# A helical minibinder against a Sphingomonadales multicopper oxidase domain-containing protein

The starting design was a 66-residue minibinder that laid two of its helices against a multicopper oxidase domain-containing protein from Sphingomonadales. All structures and binding effects described here were predicted, and none was measured.

Target sequence: MRLSLFLLTPLLLAAAPPDWGTAHELEVRLSSFAFTPERIELKSGDAYRLHLVNTAGGGHNFDAPEFFAKAQVAATDRPRIAKGTIELKGGETADIRFVAPAPGTYKLHCSHLLHASFGMTGEIVVH

Starting binder sequence: GEEEFREDIDMVRDFHEAMRRRGVSPEAHRRAKKIMRAALKEQRRKQRARGATEEQDAAIFAELDQ

Folding the sequences together gives this model.
């Protein structure tokens, strides 16, 4: 038995953008030589809105180049990231929407003069 | 310039706050200041070539030495 004709409408499906409206809220506070929390736990494939707050008087950054290279960052938020780093002046905030990348542990530190050497480090753990 | 001077002052204050919050020993704090001083000397040398003043440097290192 062979069906002589199937009428298949080719449906060219463009990949839908992530649904940012269902993104998990995530806050990371930058303070005097510290990230709070130091360990950020994510689920691979979930959408997040990362809210960064620098509560210190001095500048700090969120430097995680391997993470940002592998995460799916919202196109309109990508310009906030320069070479895998988000710079924040004292009192500044930033918001980055992303889909978490493949499972793994991604390094996080502040790359300002000696900040990591004095303990401004963390990790992003994706499950 | 003036922005870099303010940033360095604020960074030194943040450094001291971090050391106090962590409760490091006075000896560990002195060692950390020595390391920070050496790094700041090099950074300020570059800023002096770009118009930073001797008075700005003196203020930054006085803040570090508290």
């Amino acid at each position: 038995m062979r069906l002589s004709l199937f009428l298949l409408t080719p449906l060219l499906l463009a990949a839908a953008p992530p649904d940012w409206g269902t993104a998990h809220e995530l806050e990371v506070r930058l303070s005097s030589f510290a990230f709070t929390p130091e360990r950020i736990e994510l689920k691979s494939g979930d959408a997040y809105r990362l809210h960064l707050v620098n509560t210190a008087g001095g500048g700090h950054n969120f430097d995680a180049p391997e993470f940002f290279a592998k995460a799916q960052v919202a196109a309109t938020d990508r310009p906030r990231i320069a070479k895998g780093t988000i710079e924040l002046k004292g009192g500044e905030t930033a918001d980055i929407r992303f889909v978490a990348p493949a499972p793994g542990t991604y390094k996080l530190h502040c790359s300002h003069l000696l900040h990591a050497s004095f303990g401004m480090t963390g990790e992003i753990v994706v499950h | 310039g003036e922005e870099e001077f303010r940033e360095d002052i604020d960074m030194v204050r943040d450094f001291h706050e971090a050391m106090r919050r962590r409760g490091v020993s006075p000896e560990a704090h002195r060692r950390a200041k020595k390391i920070m001083r050496a790094a700041l000397k090099e950074q300020r040398r570059k800023q002096r070539a770009r118009g930073a003043t001797e008075e700005q440097d003196a203020a930054i290192f006085a803040e570090l030495d508290q």

The binding site consisted mostly of loops. Target residues F33, L113, L114 and F118 formed a hydrophobic patch, while S32, H60 and the glycines G57 to G59 offered polar side chains and accessible backbone. The binder's first helix ran from the glycines across F33 to F118, and its second helix covered F118 and the leucines.

Each mutant was made from, and compared with, the best design so far, called the template. The starting design was the first template.

## The first helix around target F33

The first mutation, M11L, replaced a binder methionine that rested against target F33. Given this change, the binder was predicted to bind worse. No reliable bound structure emerged, so the leucine's contacts were unknown. A shorter, branched side chain may have reached the aromatic ring less easily than flexible methionine.

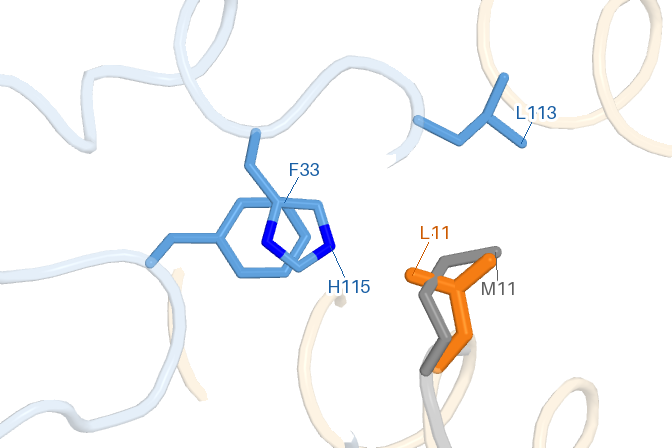
M11L beside target F33, L113 and H115, with the old side chain in gray, the new one in orange and target residues in blue. Here and below, any dashes link polar atoms that lie close in one sampled model; the text follows the consensus of the predictions, so the two can differ.

A18L and R22N altered the same helix farther along, where binder A18 sat against target S32 and F33, and R22 hydrogen-bonded to the backbone of target F33 and F118. So edited, the binder was expected to bind less strongly, and it could not be placed with confidence. Leucine may have crowded a close approach, or asparagine may have fallen short of backbone that arginine could reach.

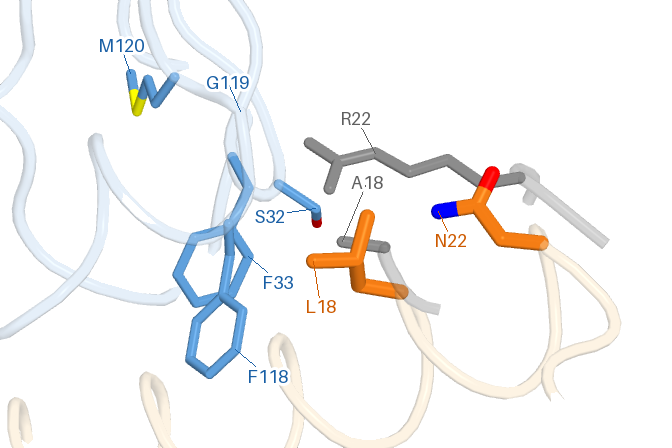
A18L and R22N with target S32, F33 and F118.

The next mutant combined F15A, R22Q and Q43V. Binder F15 contacted target F33 and F118, R22 bonded to their backbone, and Q43 on the second helix grazed target L113. Given these mutations, the model expected greatly diminished binding. It gave no dependable arrangement, but removing an aromatic ring from the middle of the hydrophobic contact was a plausible contributor.

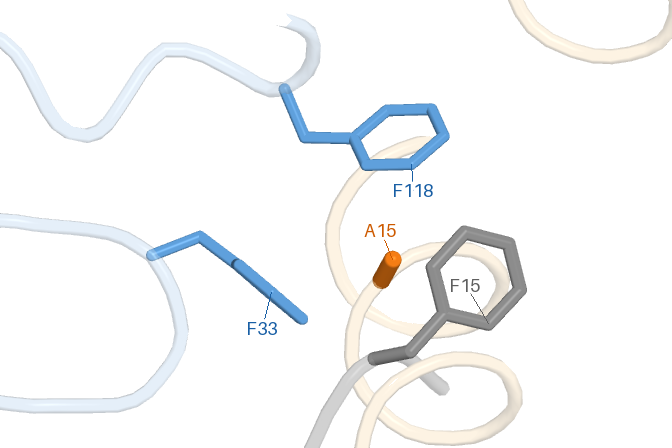
F15A with target F33 and F118.

M11F with F15A in effect moved that ring one helical turn, changing the methionine against target F33 and the phenylalanine against F33 and F118. For this pair, the prediction was looser binding. The placement was uncertain, though the result suggested that a ring at binder position 11 could not stand in for one at 15.

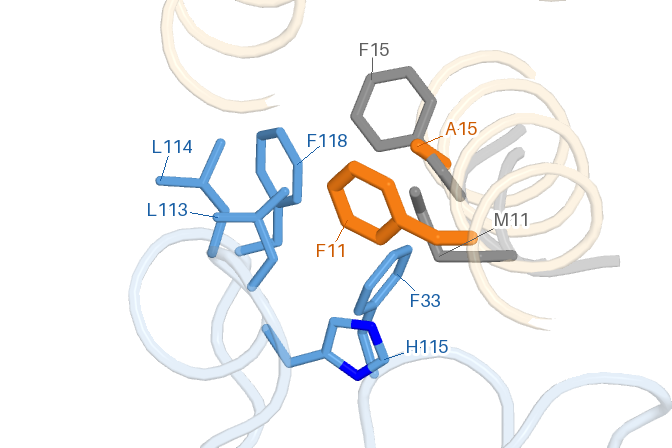
M11F and F15A among target F33, L113, L114, H115 and F118.

## The polar edge at target S32 and G58

D14N, A18W and R21V came together. Binder D14 and A18 both lay against target S32 and F33, with D14 also hydrogen-bonding to the backbone of target G58, and R21 to that of S32. There was reason to expect weaker binding from this mutant, whose contacts remained unresolved. Valine has no side-chain donor to replace arginine's, and tryptophan may have been too large for the alanine's place.

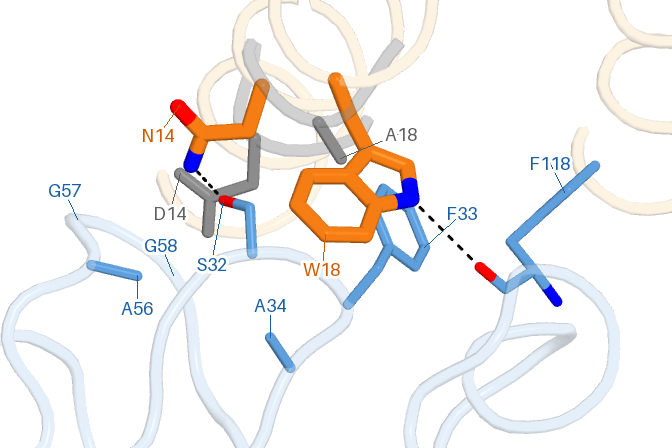
D14N and A18W near target S32, F33, G58 and F118.

D14S and R21D changed the binder's hydrogen-bonding partners for target G58 and S32 while leaving A18 alone. With these mutations, the binder was predicted to bind worse, and no trustworthy complex was obtained. Both side chains became shorter, and aspartate cannot ordinarily donate a hydrogen bond as arginine does, so the links to the target backbone may have been lost.

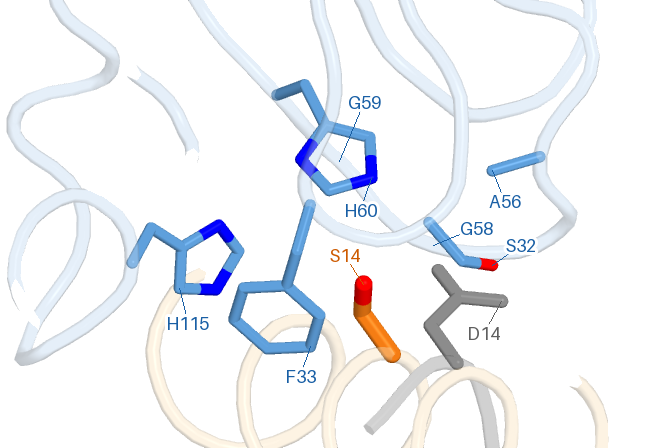
D14S near target S32, F33, G58 and H60.

## Where the helices meet target F118 and the leucines

F15E, I35L and L40Q involved both contacting helices. Binder F15 touched target F33 and F118, I35 touched F118, and L40 had no persistent partner on the target. The modelled binding was far less strong, with no convincing position for the binder. Burying a charged glutamate against aromatic rings would be costly, which made F15E the likeliest cause, although it was not tested alone.

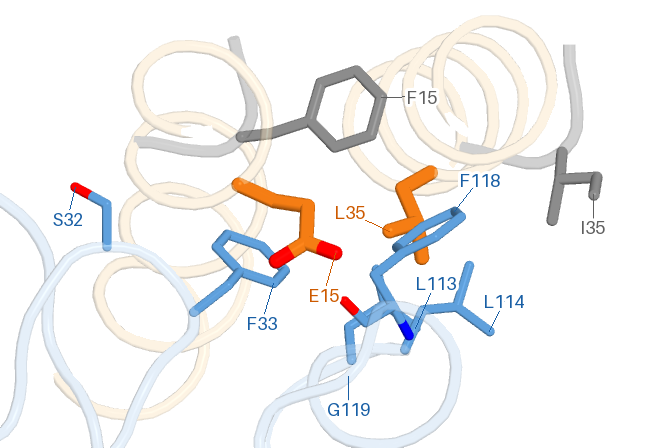
I35L and F15E, laid onto the template's pose, near target F33, L113, L114 and F118.

R22Q and L40M changed the binder arginine that bonded to the backbone of target F33 and F118, along with the leucine that lacked a lasting target contact. Given the pair, the model expected diminished binding. The geometry stayed uncertain. Glutamine can donate hydrogen bonds, but it may have lacked the reach or charge that suited this spot.

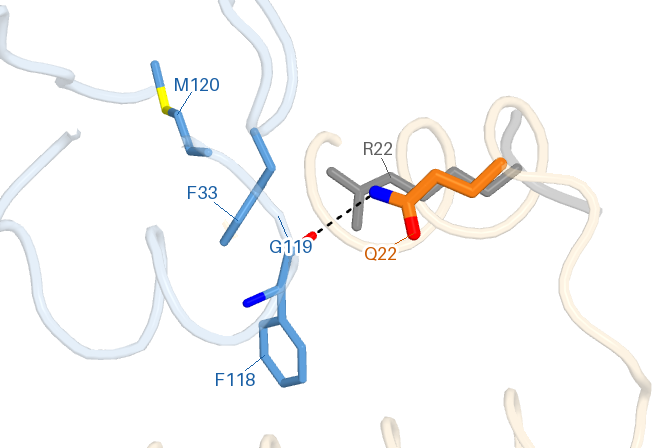
R22Q beside target F33, F118, G119 and M120.

D14E and A39W enlarged the binder aspartate that met target S32, F33 and G58, and the alanine that nestled against target L113 and L114. Here the prediction was a looser hold, and the starting design remained the template. No clear binding mode emerged. Tryptophan might have pushed the second helix off the leucines, but this mutant could not separate its effect from the glutamate's.

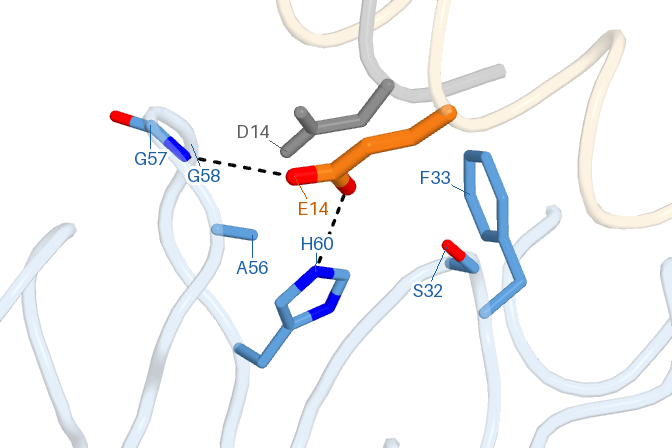
D14E near target S32, F33, G58 and H60.

## The target's glycine loop and H60

D14E was next paired with D10H. Binder D10 lay against target G57, one helical turn from D14 and its bond to the G58 backbone. There was reason to expect stronger binding, and the mutant became the template, carrying both mutations forward.

Binder H10 covered target G57 and G58. E14 kept the aspartate's contacts and added a hydrogen bond to target H60. Elsewhere, binder M11 gained contact with target L113, while A18 lost touch with S32. Glutamate's extra methylene probably supplied the reach to H60, and a flat histidine ring may have suited the exposed backbone of the glycines. Neither mutation could be credited alone, but the result pointed toward A39W as the liability in the preceding mutant.

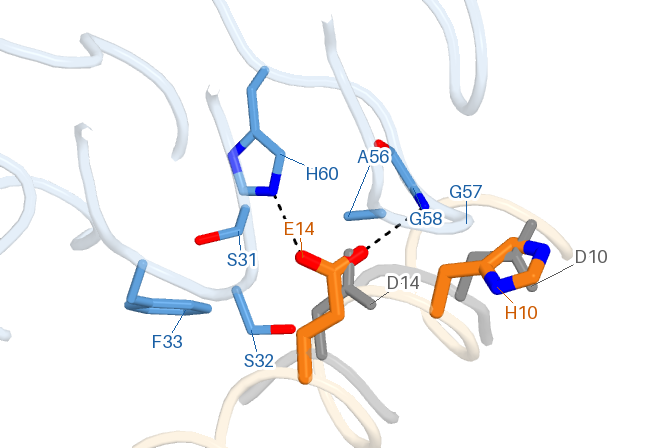
D14E and D10H with target S32, F33, G57, G58 and H60.

## The target loop from L113 to H115

M11F was then made by itself, at a binder methionine that now touched target F33 and L113. Given this mutation, the binder was predicted to bind about as well as before, so the template stayed unchanged. The ring kept F33 and reached target L114 and H115, but gave up L113. On the second helix, binder I35, M36 and A39 lost their respective contacts with target F118, L114 and L113. Gains on one helix appeared to be offset by losses on the other.

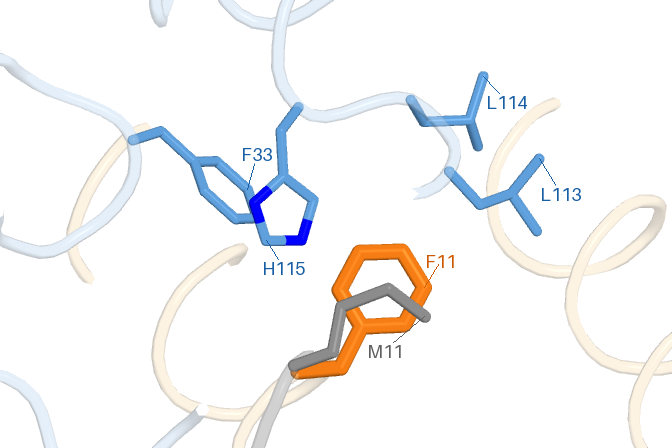
M11F with target F33, L113, L114 and H115.

Q43R replaced the second-helix glutamine that only brushed target L113. So edited, the binder was expected to bind more strongly, and Q43R joined the template. The arginine settled against L113, and binder M36 gained contact with target F33. Arginine has a long aliphatic stem beneath its charged tip, which probably let it cover the leucine while keeping the charge in water.

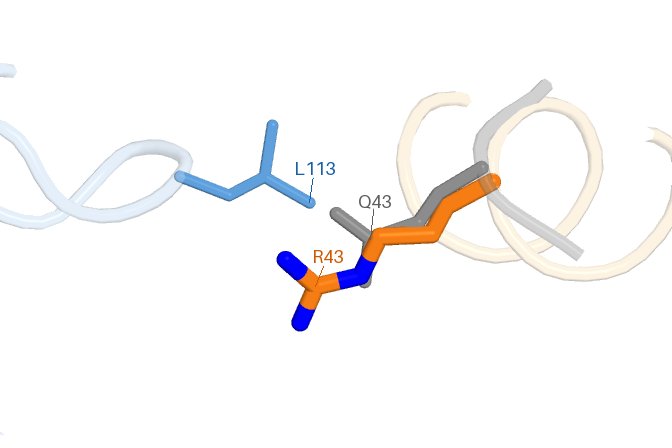
Q43R beside target L113.

## The rim of the hydrophobic patch

A18Y and R43L changed the binder alanine against target F33 and the new arginine against L113. Given both, the model expected sharply diminished binding. L43 still touched L113, while Y18 contacted target F33 and F118 and hydrogen-bonded to the F118 backbone. However, binder R22 lost its bonds to the backbone of F33 and F118, and M11 lost contact with F33. The tyrosine seemed to have made its contacts at its neighbors' expense, though R43L may have shared the blame.

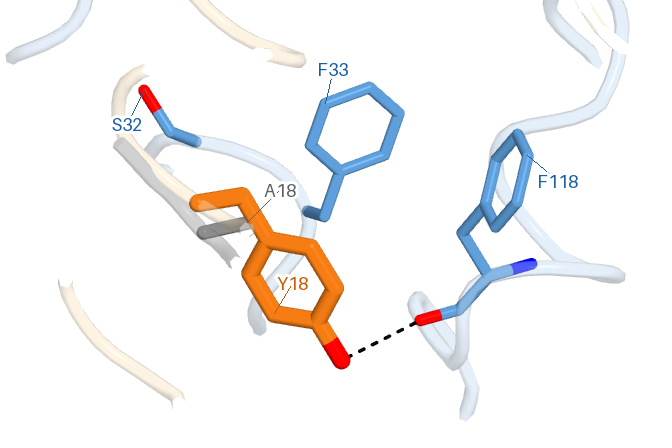
A18Y with target S32, F33 and F118.

E7P and A32E acted at separate parts of the site. In the template, binder E7 hydrogen-bonded to the backbone of target G59, and A32 lay against target F118. For this mutant, the prediction was much looser binding, without a credible bound structure. Proline could have disturbed the first helix while removing a hydrogen bond, and glutamate would have brought bulk and charge to an aromatic surface. Either might have sufficed.

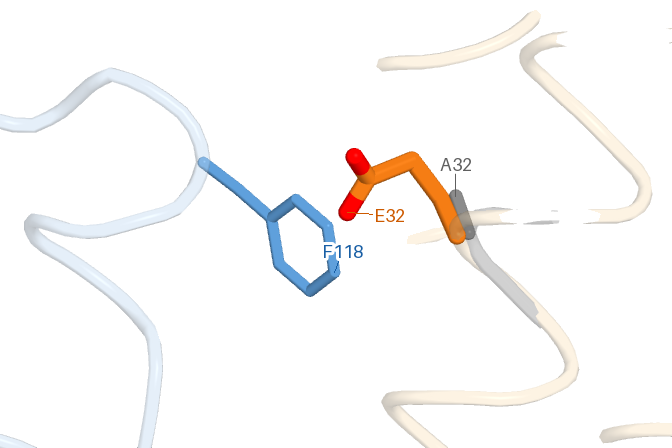
A32E, laid onto the template's pose, beside target F118.

H10A, R22K and A59R followed. Binder H10 covered target G57 and G58, R22 bonded to the backbone of F33 and F118, and A59 on the third helix made no sustained target contact. There was reason to expect weaker binding, and none of the mutations was kept. A10 scarcely reached the glycines, K22 retained the bond to F118 but not to F33, and R59 found no stable partner on the target. The reduced contact at position 10, position 22 or both probably explained the decline.

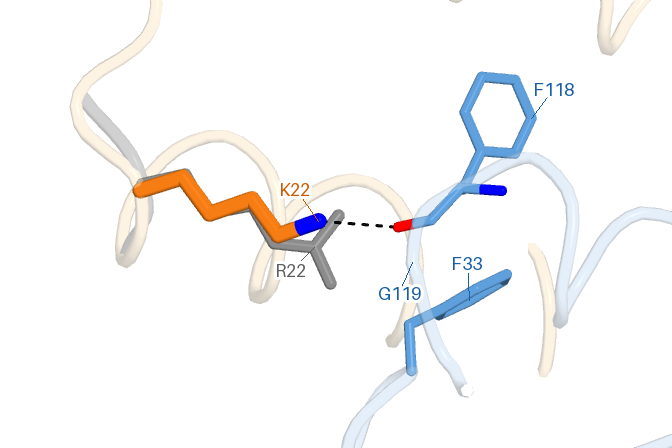
R22K near target F33, F118 and G119.

## The first helix across target H115, F33 and S32

M11F returned in the company of E4D and D8N. Binder M11 touched target F33 and L113, whereas E4 and D8, early in the first helix, had no consistent contact with the target. With these mutations, the binder was predicted to bind better, and all three entered the template.

F11 now contacted target F33, L113, L114 and H115 together. Binder M19 gained contact with target F118, while I35 lost F118 and M36 lost F33 and L114. D4 and N8 still did not engage the target, so contacts did not explain any part they played. Keeping L113 may have made the ring more useful than before, but the template had also acquired R43 since that earlier test, and the gain could not be assigned to M11F alone.

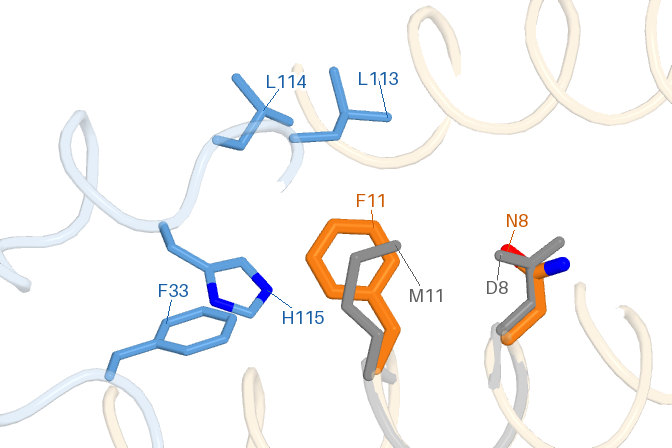
M11F and D8N, shown with target F33, L113, L114 and H115.

F15Y and E17N altered the binder ring that met target F33 and F118, and the glutamate that touched and hydrogen-bonded to target S32. Edited this way, the binder was predicted to bind far less strongly, and the template was retained. The mutant's position on the target was unresolved. Tyrosine's hydroxyl may have been buried without a partner, and the shorter asparagine may have failed to reach S32.

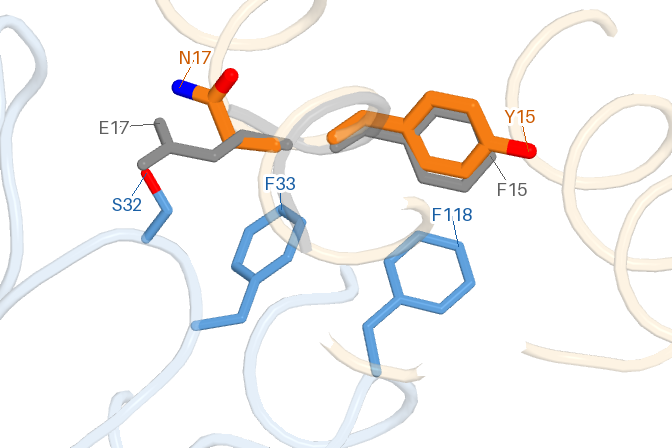
F15Y and E17N with target S32, F33 and F118.

## The interface as a whole

The best design carried E4D, D8N, D10H, M11F, D14E and Q43R. Its predicted binding was far better than that of the starting design, and its interface was modelled with confidence.

Final binder sequence: GEEDFRENIHFVREFHEAMRRRGVSPEAHRRAKKIMRAALKERRRKQRARGATEEQDAAIFAELDQ

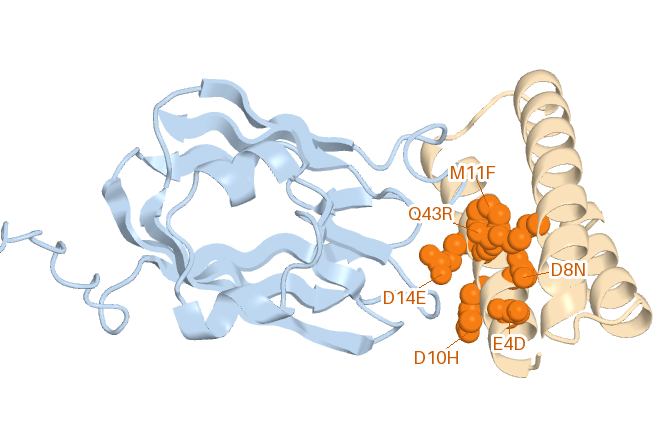
The final complex, with the target in pale blue, the binder in pale orange and the side chains that differ from the start as orange spheres.

The predictions favored a hydrophobic center built on binder F15, against target F33 and F118. Position 11 accepted methionine or phenylalanine, with the ring extending to target L114 and H115, but leucine fared worse. Binder M19 and M36 added cover for target F118, I35 met L114, and the long side chain of R43 lay against L113. Alanines at binder positions 18, 32 and 39 appeared to let the helices approach closely.

Around that center, the predictions favored long polar side chains, many directed at the target's backbone. Binder E7 reached target G59, E14 reached G58 and H60, E17 and R21 reached S32, and R22 reached F118, while the ring of H10 covered the glycine loop. The changes to avoid, inferred from mutants that carried several mutations at once, were replacing F15, shortening R21 or R22, adding bulk or charge at the close-set alanines, and putting proline in the first helix.